User: How does a small helical binder grip a surface where greasy side chains lie among charged and polar ones? The target is a DinB superfamily protein from Bacteroidota.

Target sequence: MTTEFTQLFSRDLDRLQAEIQAFRKESNLWMTKGDIKNSAGNLCLHLMGNLRTYIGRNMGSYAYVRDRDAEFALKDIPAEIVLNQIKETKALVVATLTQMAPEDLEAPHKEEVFGYAMSNRYFLLHLLAHLSYHLGQINYLRRVLEE

Starting minibinder: SEEELDRLVELIERLLERLGMNDGKANWVRQMIRSFRSVSDPETRRRIMKAIVERMADALADHLEKKAKQ

In silico complex, binder last:
Amino acid sequence: MTTEFTQLFSRDLDRLQAEIQAFRKESNLWMTKGDIKNSAGNLCLHLMGNLRTYIGRNMGSYAYVRDRDAEFALKDIPAEIVLNQIKETKALVVATLTQMAPEDLEAPHKEEVFGYAMSNRYFLLHLLAHLSYHLGQINYLRRVLEE
Amino acid sequence: SEEELDRLVELIERLLERLGMNDGKANWVRQMIRSFRSVSDPETRRRIMKAIVERMADALADHLEKKAKQ
């Protein structure tokens, strides 16, 4: 299972890299439209904080203090910083998953994020779905802003 | 100059360390410093440095405010 998770997270983080690189106007990373509350840039920062926290810190040994408010409040960050964060997060996720022992995958996740216990295996499925969900939001927002 | 930018980054890193700044805002500054060091284009480096200075000012203000409440 860790091989499949590693492959899918790696694939979707590469897709995220490509989506950020596909923005023709860097300022559009920080724009919204209509009732959309979060820009592509902020969703990307959120994904980086989310994966660093729940995979890197909680399933590995990464020393991370998350600033979730900043993920949604920061604006106009140079795209090179965002792209480097994706690269660093991908390396961290891959390293963490390849180092997991089989028993760690079946162990309860150390935080009860949804108010009930779940295995690290189940939580990884949630995190992958969460990544894909926001990746789709980023793709559509880019297409709308850059038509 | 690029040499002056490199010295400024080193100063910021020393301040983070000497002030014991290890919260999430400090993490953002350290991430941006890593990005700065990975880029060679002078214009891009200046844009990243501006982001570093802005984030460091915010992180420092927050740090000093937290210490005043202790």
């Amino acid at each position: 299972m860790t091989t499949e998770f590693t492959q899918l997270f790696s694939r979707d983080l590469d897709r995220l890299q490509a989506e950020i690189q596909a923005f023709r106007k860097e300022s559009n990373l920080w724009m919204t439209k209509g009732d959309i509350k979060n820009s592509a840039g902020n969703l990307c920062l959120h994904l980086m904080g989310n994966l660093r926290t729940y995979i890197g810190r909680n399933m590995g040994s990464y020393a991370y203090v998350r600033d979730r408010d900043a993920e949604f409040a920061l604006k106009d960050i140079p795209a090179e910083i965002v792209l480097n964060q994706i690269k660093e997060t991908k390396a961290l996720v891959v390293a963490t998953l390849t180092q997991m022992a089989p028993e760690d995958l079946e162990a309860p996740h150390k935080e009860e994020v949804f108010g009930y216990a779940m295995s690290n295996r189940y939580f990884l499925l949630h995190l992958l779905a969460h990544l894909s969900y926001h990746l789709g939001q980023i793709n559509y927002l880019r297409r709308v802003l850059e038509e | 100059s690029e040499e002056e930018l490199d010295r400024l980054v080193e100063l910021i890193e020393r301040l983070l360390e000497r002030l014991g700044m290890n919260d999430g805002k400090a993490n953002w500054v350290r991430q941006m410093i890593r990005s700065f060091r990975s880029v060679s284009d002078p214009e891009t480096r200046r844009r990243i440095m501006k982001a570093i200075v802005e984030r460091m000012a915010d992180a420092l203000a927050d740090h000093l405010e937290k210490k005043a409440k202790q």

Expert: It needs to cover the greasy patches while giving polar groups partners. Here the binder's second and third helices face target L74, P78 and I81, bordered by R52, E80, N84, Q85 and E88. All structures and outcomes here are computed, with no experiment behind them.

User: Does the G24E, Q31L, M32V binder show enhanced affinity over the start?

Expert: No, predicted affinity is diminished. In helix 2, leucine cannot reproduce binder Q31's hydrogen bonds to target R52 and Q85, and valine has less reach than the methionine resting on target I81. The variant has no reliable placement, so these explanations are inferences.

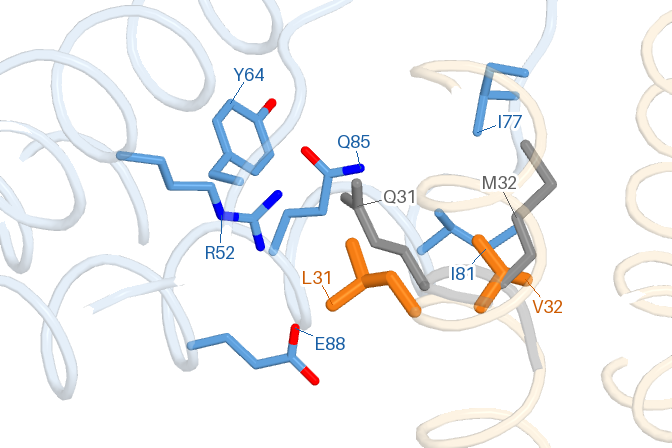
Q31L and M32V laid onto the earlier pose near target R52, I81 and Q85, with old side chains gray, new ones orange and target residues blue. Only one of the repeated predictions is pictured each time, with dashes for its possible hydrogen bonds; the text goes by what most predictions agree on, which may be fewer bonds.

User: Is N22L, S38Y, A51Y likely to harm binding?

Expert: Yes, it is predicted to be harmful. Binder N22 and S38 only graze the target, while A51 in helix 3 meets target P78. With no trustworthy model of the variant, the contacts cannot identify a cause.

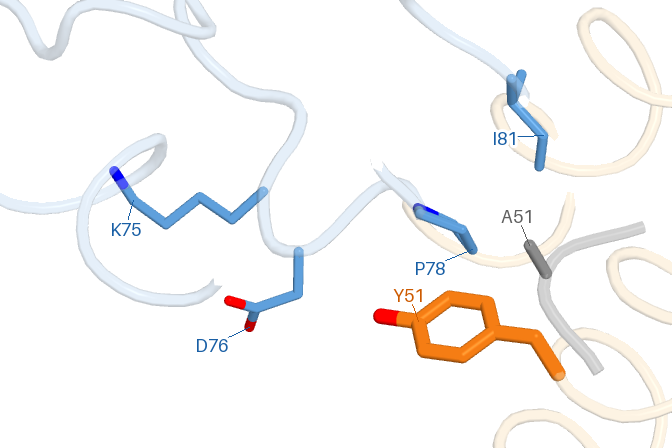
A51Y beside target K75, D76, P78 and I81.

User: Tighter or looser after G24K, Q31F, A51H?

Expert: Looser, as modelled, and the pose is uncertain. Phenylalanine cannot replace binder Q31's hydrogen bonds, though either other edit could contribute.

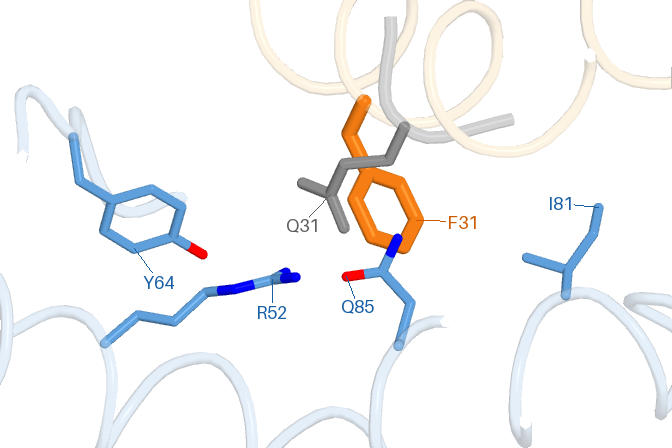
Q31F near target R52, Y64, I81 and Q85.

User: Would K25Y, N27V, M32I hurt the interaction?

Expert: It likely does, by prediction, and no clear pose emerges. Binder N27 hydrogen-bonds to the backbone of target V65, which valine's side chain cannot do, and branched isoleucine may fit target I81 differently from flexible methionine.

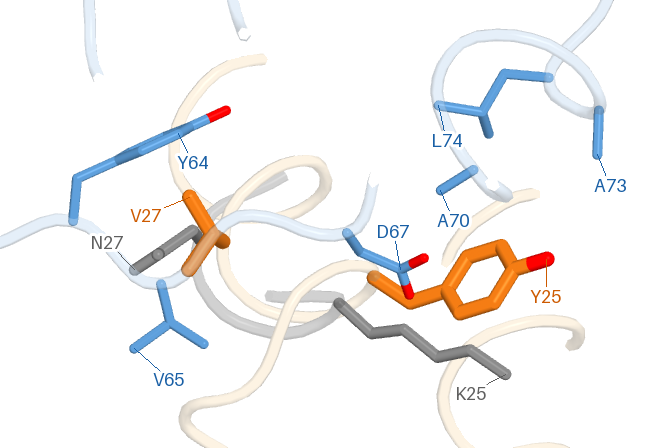
K25Y and N27V near target Y64, V65 and D67.

User: Is the R34M, S38A, I48V version a better binder than the working design?

Expert: No, it is predicted to be poorer, with an unresolved pose. Binder R34 sits near the like charge of target R52 but forms a salt bridge with target E88, which methionine forfeits. I48V also shortens a side chain touching target I81.

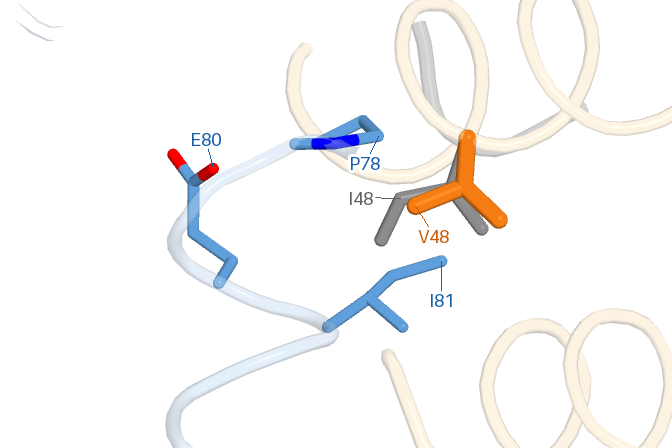
I48V near target P78, E80 and I81.

User: Would you keep or drop D23M, G24L, Q31L, R34G?

Expert: Drop it; predicted binding suffers and the docking is unreliable. Binder positions 31 and 34 both lose their polar groups, and glycine may also loosen helix 2.

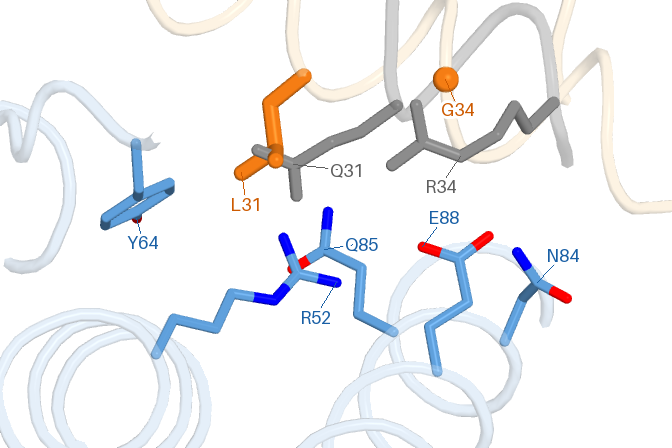
Q31L and R34G near target R52, Q85 and E88.

User: Does M32L, R34A, R47L, A51E enhance affinity?

Expert: No, computed affinity falls, without a dependable pose. The edits remove the arginines that pair with target E26, E80 and E88 and add an acid near that acidic surface, plausibly spoiling the charge match.

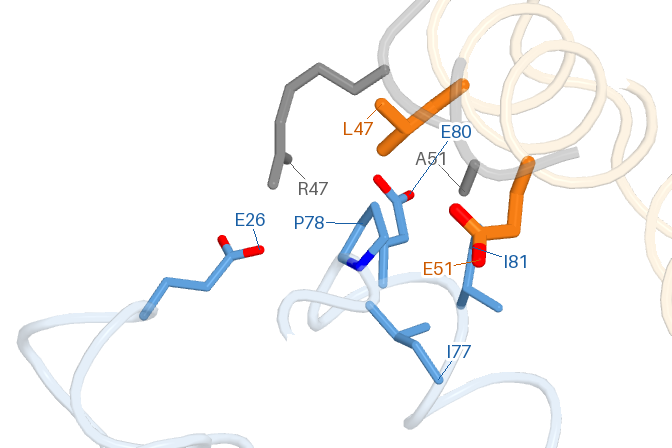
R47L and A51E near target E26, P78 and E80.

User: Is N27T, V29I, Q31M, K66E likely to be harmful?

Expert: Yes, the prediction is weaker binding and an unsettled pose. Binder V29 and K66 have no lasting target contact, so suspicion falls on the altered hydrogen-bonding residues N27 and Q31.

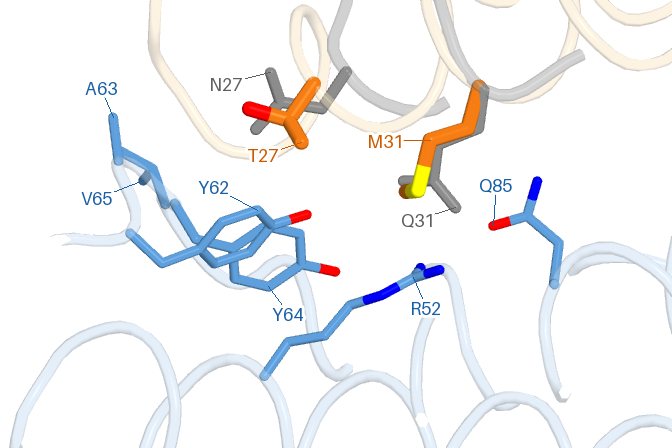
Q31M and N27T near target R52, V65 and Q85.

User: Tighter or looser with W28F, Q31R, R47L?

Expert: Much looser in the prediction, with no credible placement. Binder W28, which lies against target L45, L74 and Q85, shrinks, and R47's salt bridges go. Arginine at binder position 31 may also repel target R52.

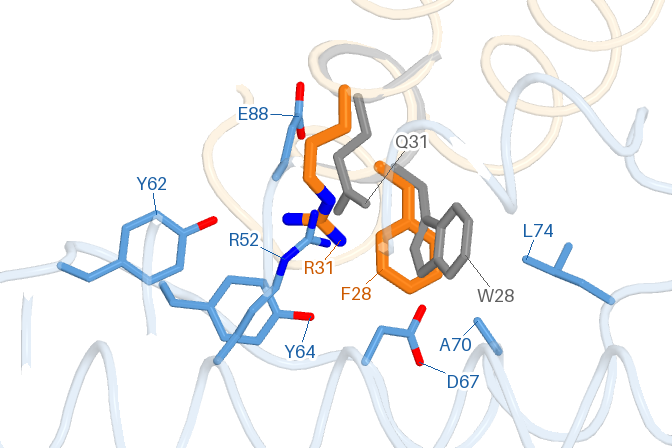
W28F and Q31R laid onto the earlier pose near target R52, Y64 and L74.

User: Do K25E, Q31E and R34Q hurt the interaction?

Expert: Yes, badly, according to the prediction, which leaves the pose in doubt. Helix 2 becomes more negative near target D67 and E88 and loses its bridge to the latter, so charge mismatch is a reasonable guess.

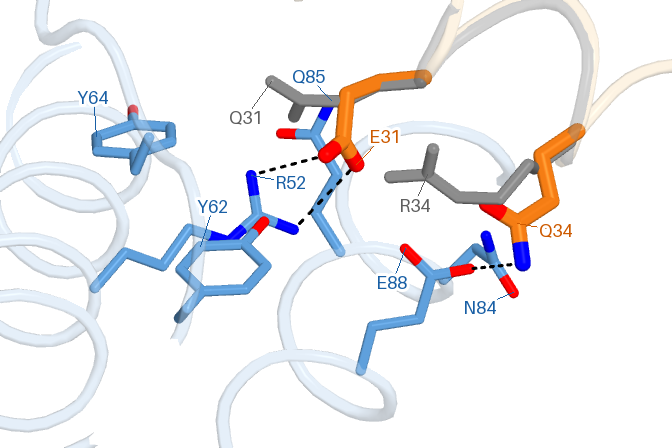
Q31E and R34Q near target R52, Q85 and E88.

User: Is the S35T, A51Y, K69A version the better binder?

Expert: Yes, it is predicted to be better, and it becomes the working design. Binder T35 keeps serine's hydrogen bond to target N84 and its contact with I81, and now also touches target E80. Binder Y51 still meets target P78, reaches I77 and hydrogen-bonds to K75's backbone, although binder R47 leaves target P78. Binder position 69 makes no steady contact. Either of the first two edits could help, but A51Y also appears in round two's weaker variant, so its company matters.

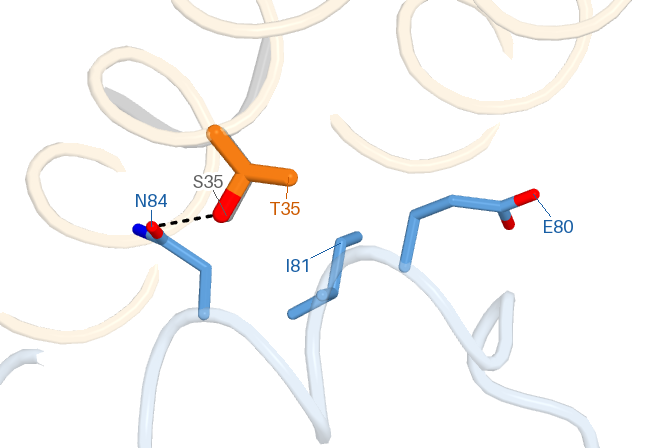
S35T beside target E80, I81 and N84.

User: Keep or drop D23L, T35H, Y51F?

Expert: Drop it; modelled binding suffers greatly and the pose is unclear. Phenylalanine lacks the hydroxyl that binder Y51 offers target K75's backbone, and histidine may be too bulky for threonine's place beside target I81 and N84.

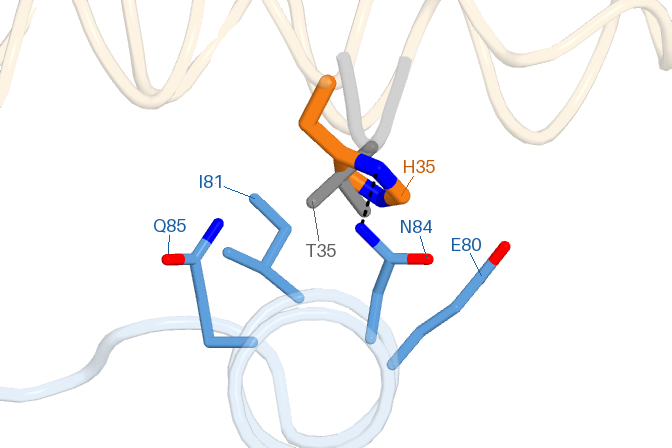
T35H near target E80, I81 and N84.

User: Does S38D, R47H, I48T, Y51F show enhanced affinity?

Expert: No, predicted affinity is sharply diminished, with no firm pose. Helix 3 gives up R47's salt bridges, Y51's hydroxyl and some of I48's nonpolar surface against target P78 and I81. Their separate costs are unknown.

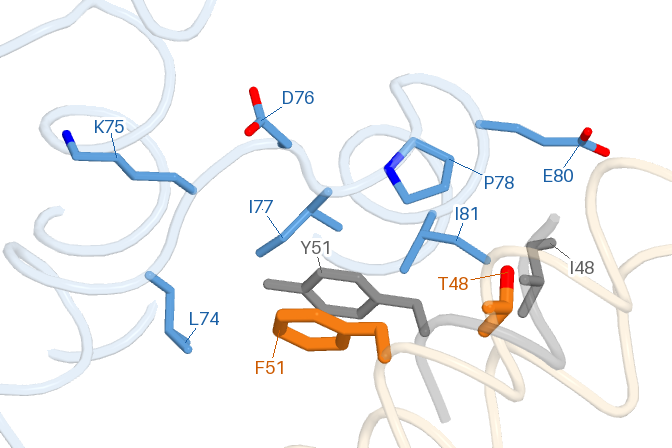
Y51F and I48T near target K75, P78 and I81.

User: Is N27T, W28M, T44A, D62A likely to harm binding?

Expert: No, it is predicted to be beneficial, and all four edits enter the working design. Binder T27 trades the hydrogen bond to target V65 for contact with target Y64. Binder M28 retains only target L74 from tryptophan's broad footprint, A44 draws back from target E80, and position 62 stays out of contact. Binder R34 no longer sits close to target R52, which may ease repulsion, but the contacts otherwise explain little.

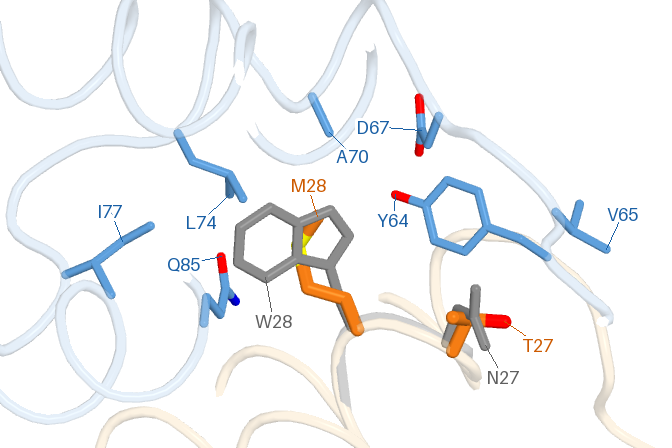
W28M and N27T near target Y64, V65 and L74.

User: Tighter or looser after D23S, I52T, E65K?

Expert: Much tighter, as computed, so these join the working design. Binder loop residue 23 just skims target V65 before and after, and binder positions 52 and 65 make no steady contact. Elsewhere, binder K25 gains a salt bridge with target D67, while binder R55 leaves target L74. Removing acids may favor that pairing or suit this acidic surface generally, but any such effect is indirect.

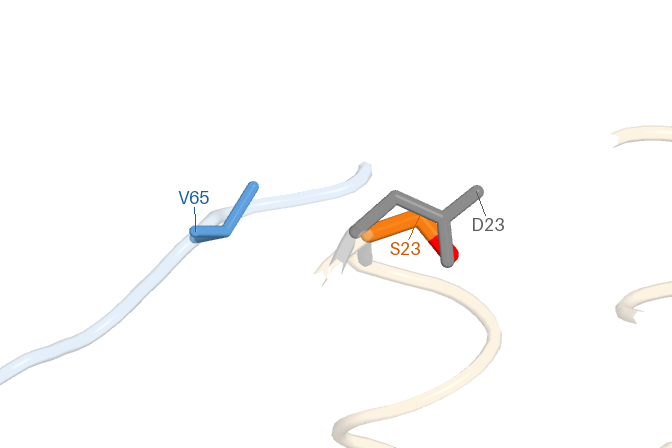
D23S beside target V65.

User: Would N22Y, S23D, T35S, V39T hurt the interaction?

Expert: Yes, a large loss is predicted. Binder S35 keeps the hydrogen bond to target N84, but both it and loop residue T39 lose contact with target E80, which binder A44 now touches. Binder positions 22 and 23 still only brush target V65. Thinner packing or the restored acid could be responsible.

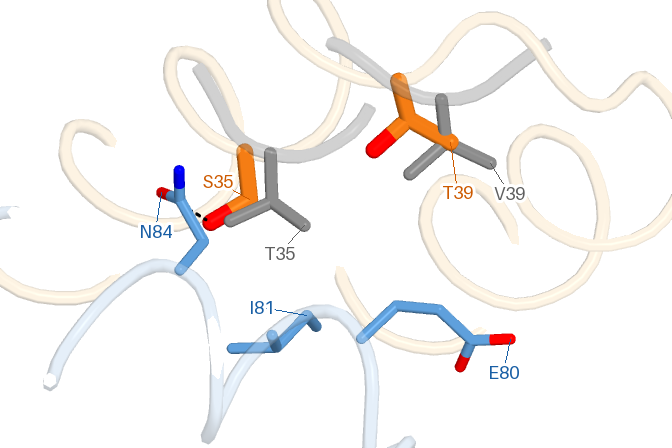
T35S and V39T near target E80, I81 and N84.

User: Is the M28H, R34N, T35N, I48D version a better binder?

Expert: No, it is predicted to be far poorer and cannot be placed reliably. Polar groups replace the side chains covering target L74 and I81, and the bridge to target E88 goes. Aspartate at binder position 48 would also face target E80, probably unfavorably.

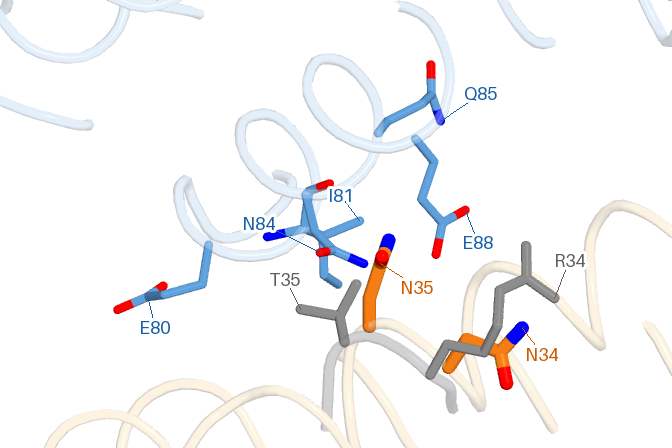
T35N and R34N laid onto the earlier pose near target I81, N84 and E88.

User: Which design comes out best, and what does this target want?

Expert: The best combines the edits of rounds eleven, fourteen and fifteen. It is predicted to bind far better than the start, with a confidently modelled interface.

Final sequence: SEEELDRLVELIERLLERLGMNSGKATMVRQMIRTFRSVSDPEARRRIMKYTVERMADALAAHLKKKAAQ

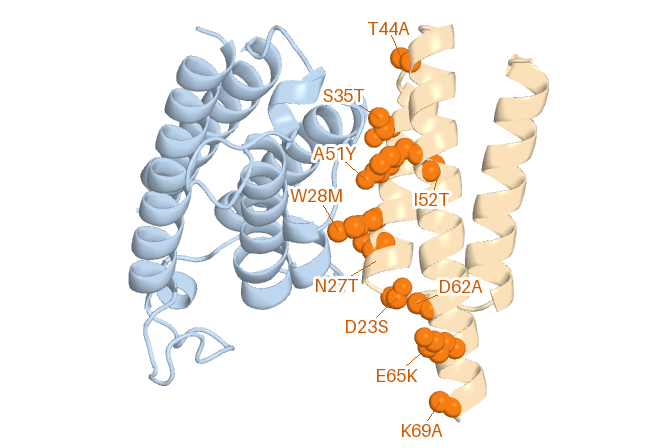
The whole final complex, with the target pale blue, the binder pale orange and side chains that differ from the start as orange spheres.

The predictions favor a nonpolar center, with binder M32 and I48 against target I81 and M28 against target L74. Beside it, they favor small hydroxyl-bearing side chains: binder T27 meets target Y64, and T35 hydrogen-bonds to target N84 while joining binder V39 against target E80. Binder Y51 supplies a ring for target I77 and P78 and a hydroxyl for K75's backbone. Binder Q31 offers a neutral amide to target Q85 and I81's backbone. Around the rim, positive binder residues K25, R34 and R47 pair with target D67, E88 and E80, respectively.

The predictions disfavor variants that replace binder Q31, remove those arginines or Y51's hydroxyl, make the center polar, or add acids near the target's own. Because the edits always come in groups, these are patterns across variants, and no single residue's contribution is established.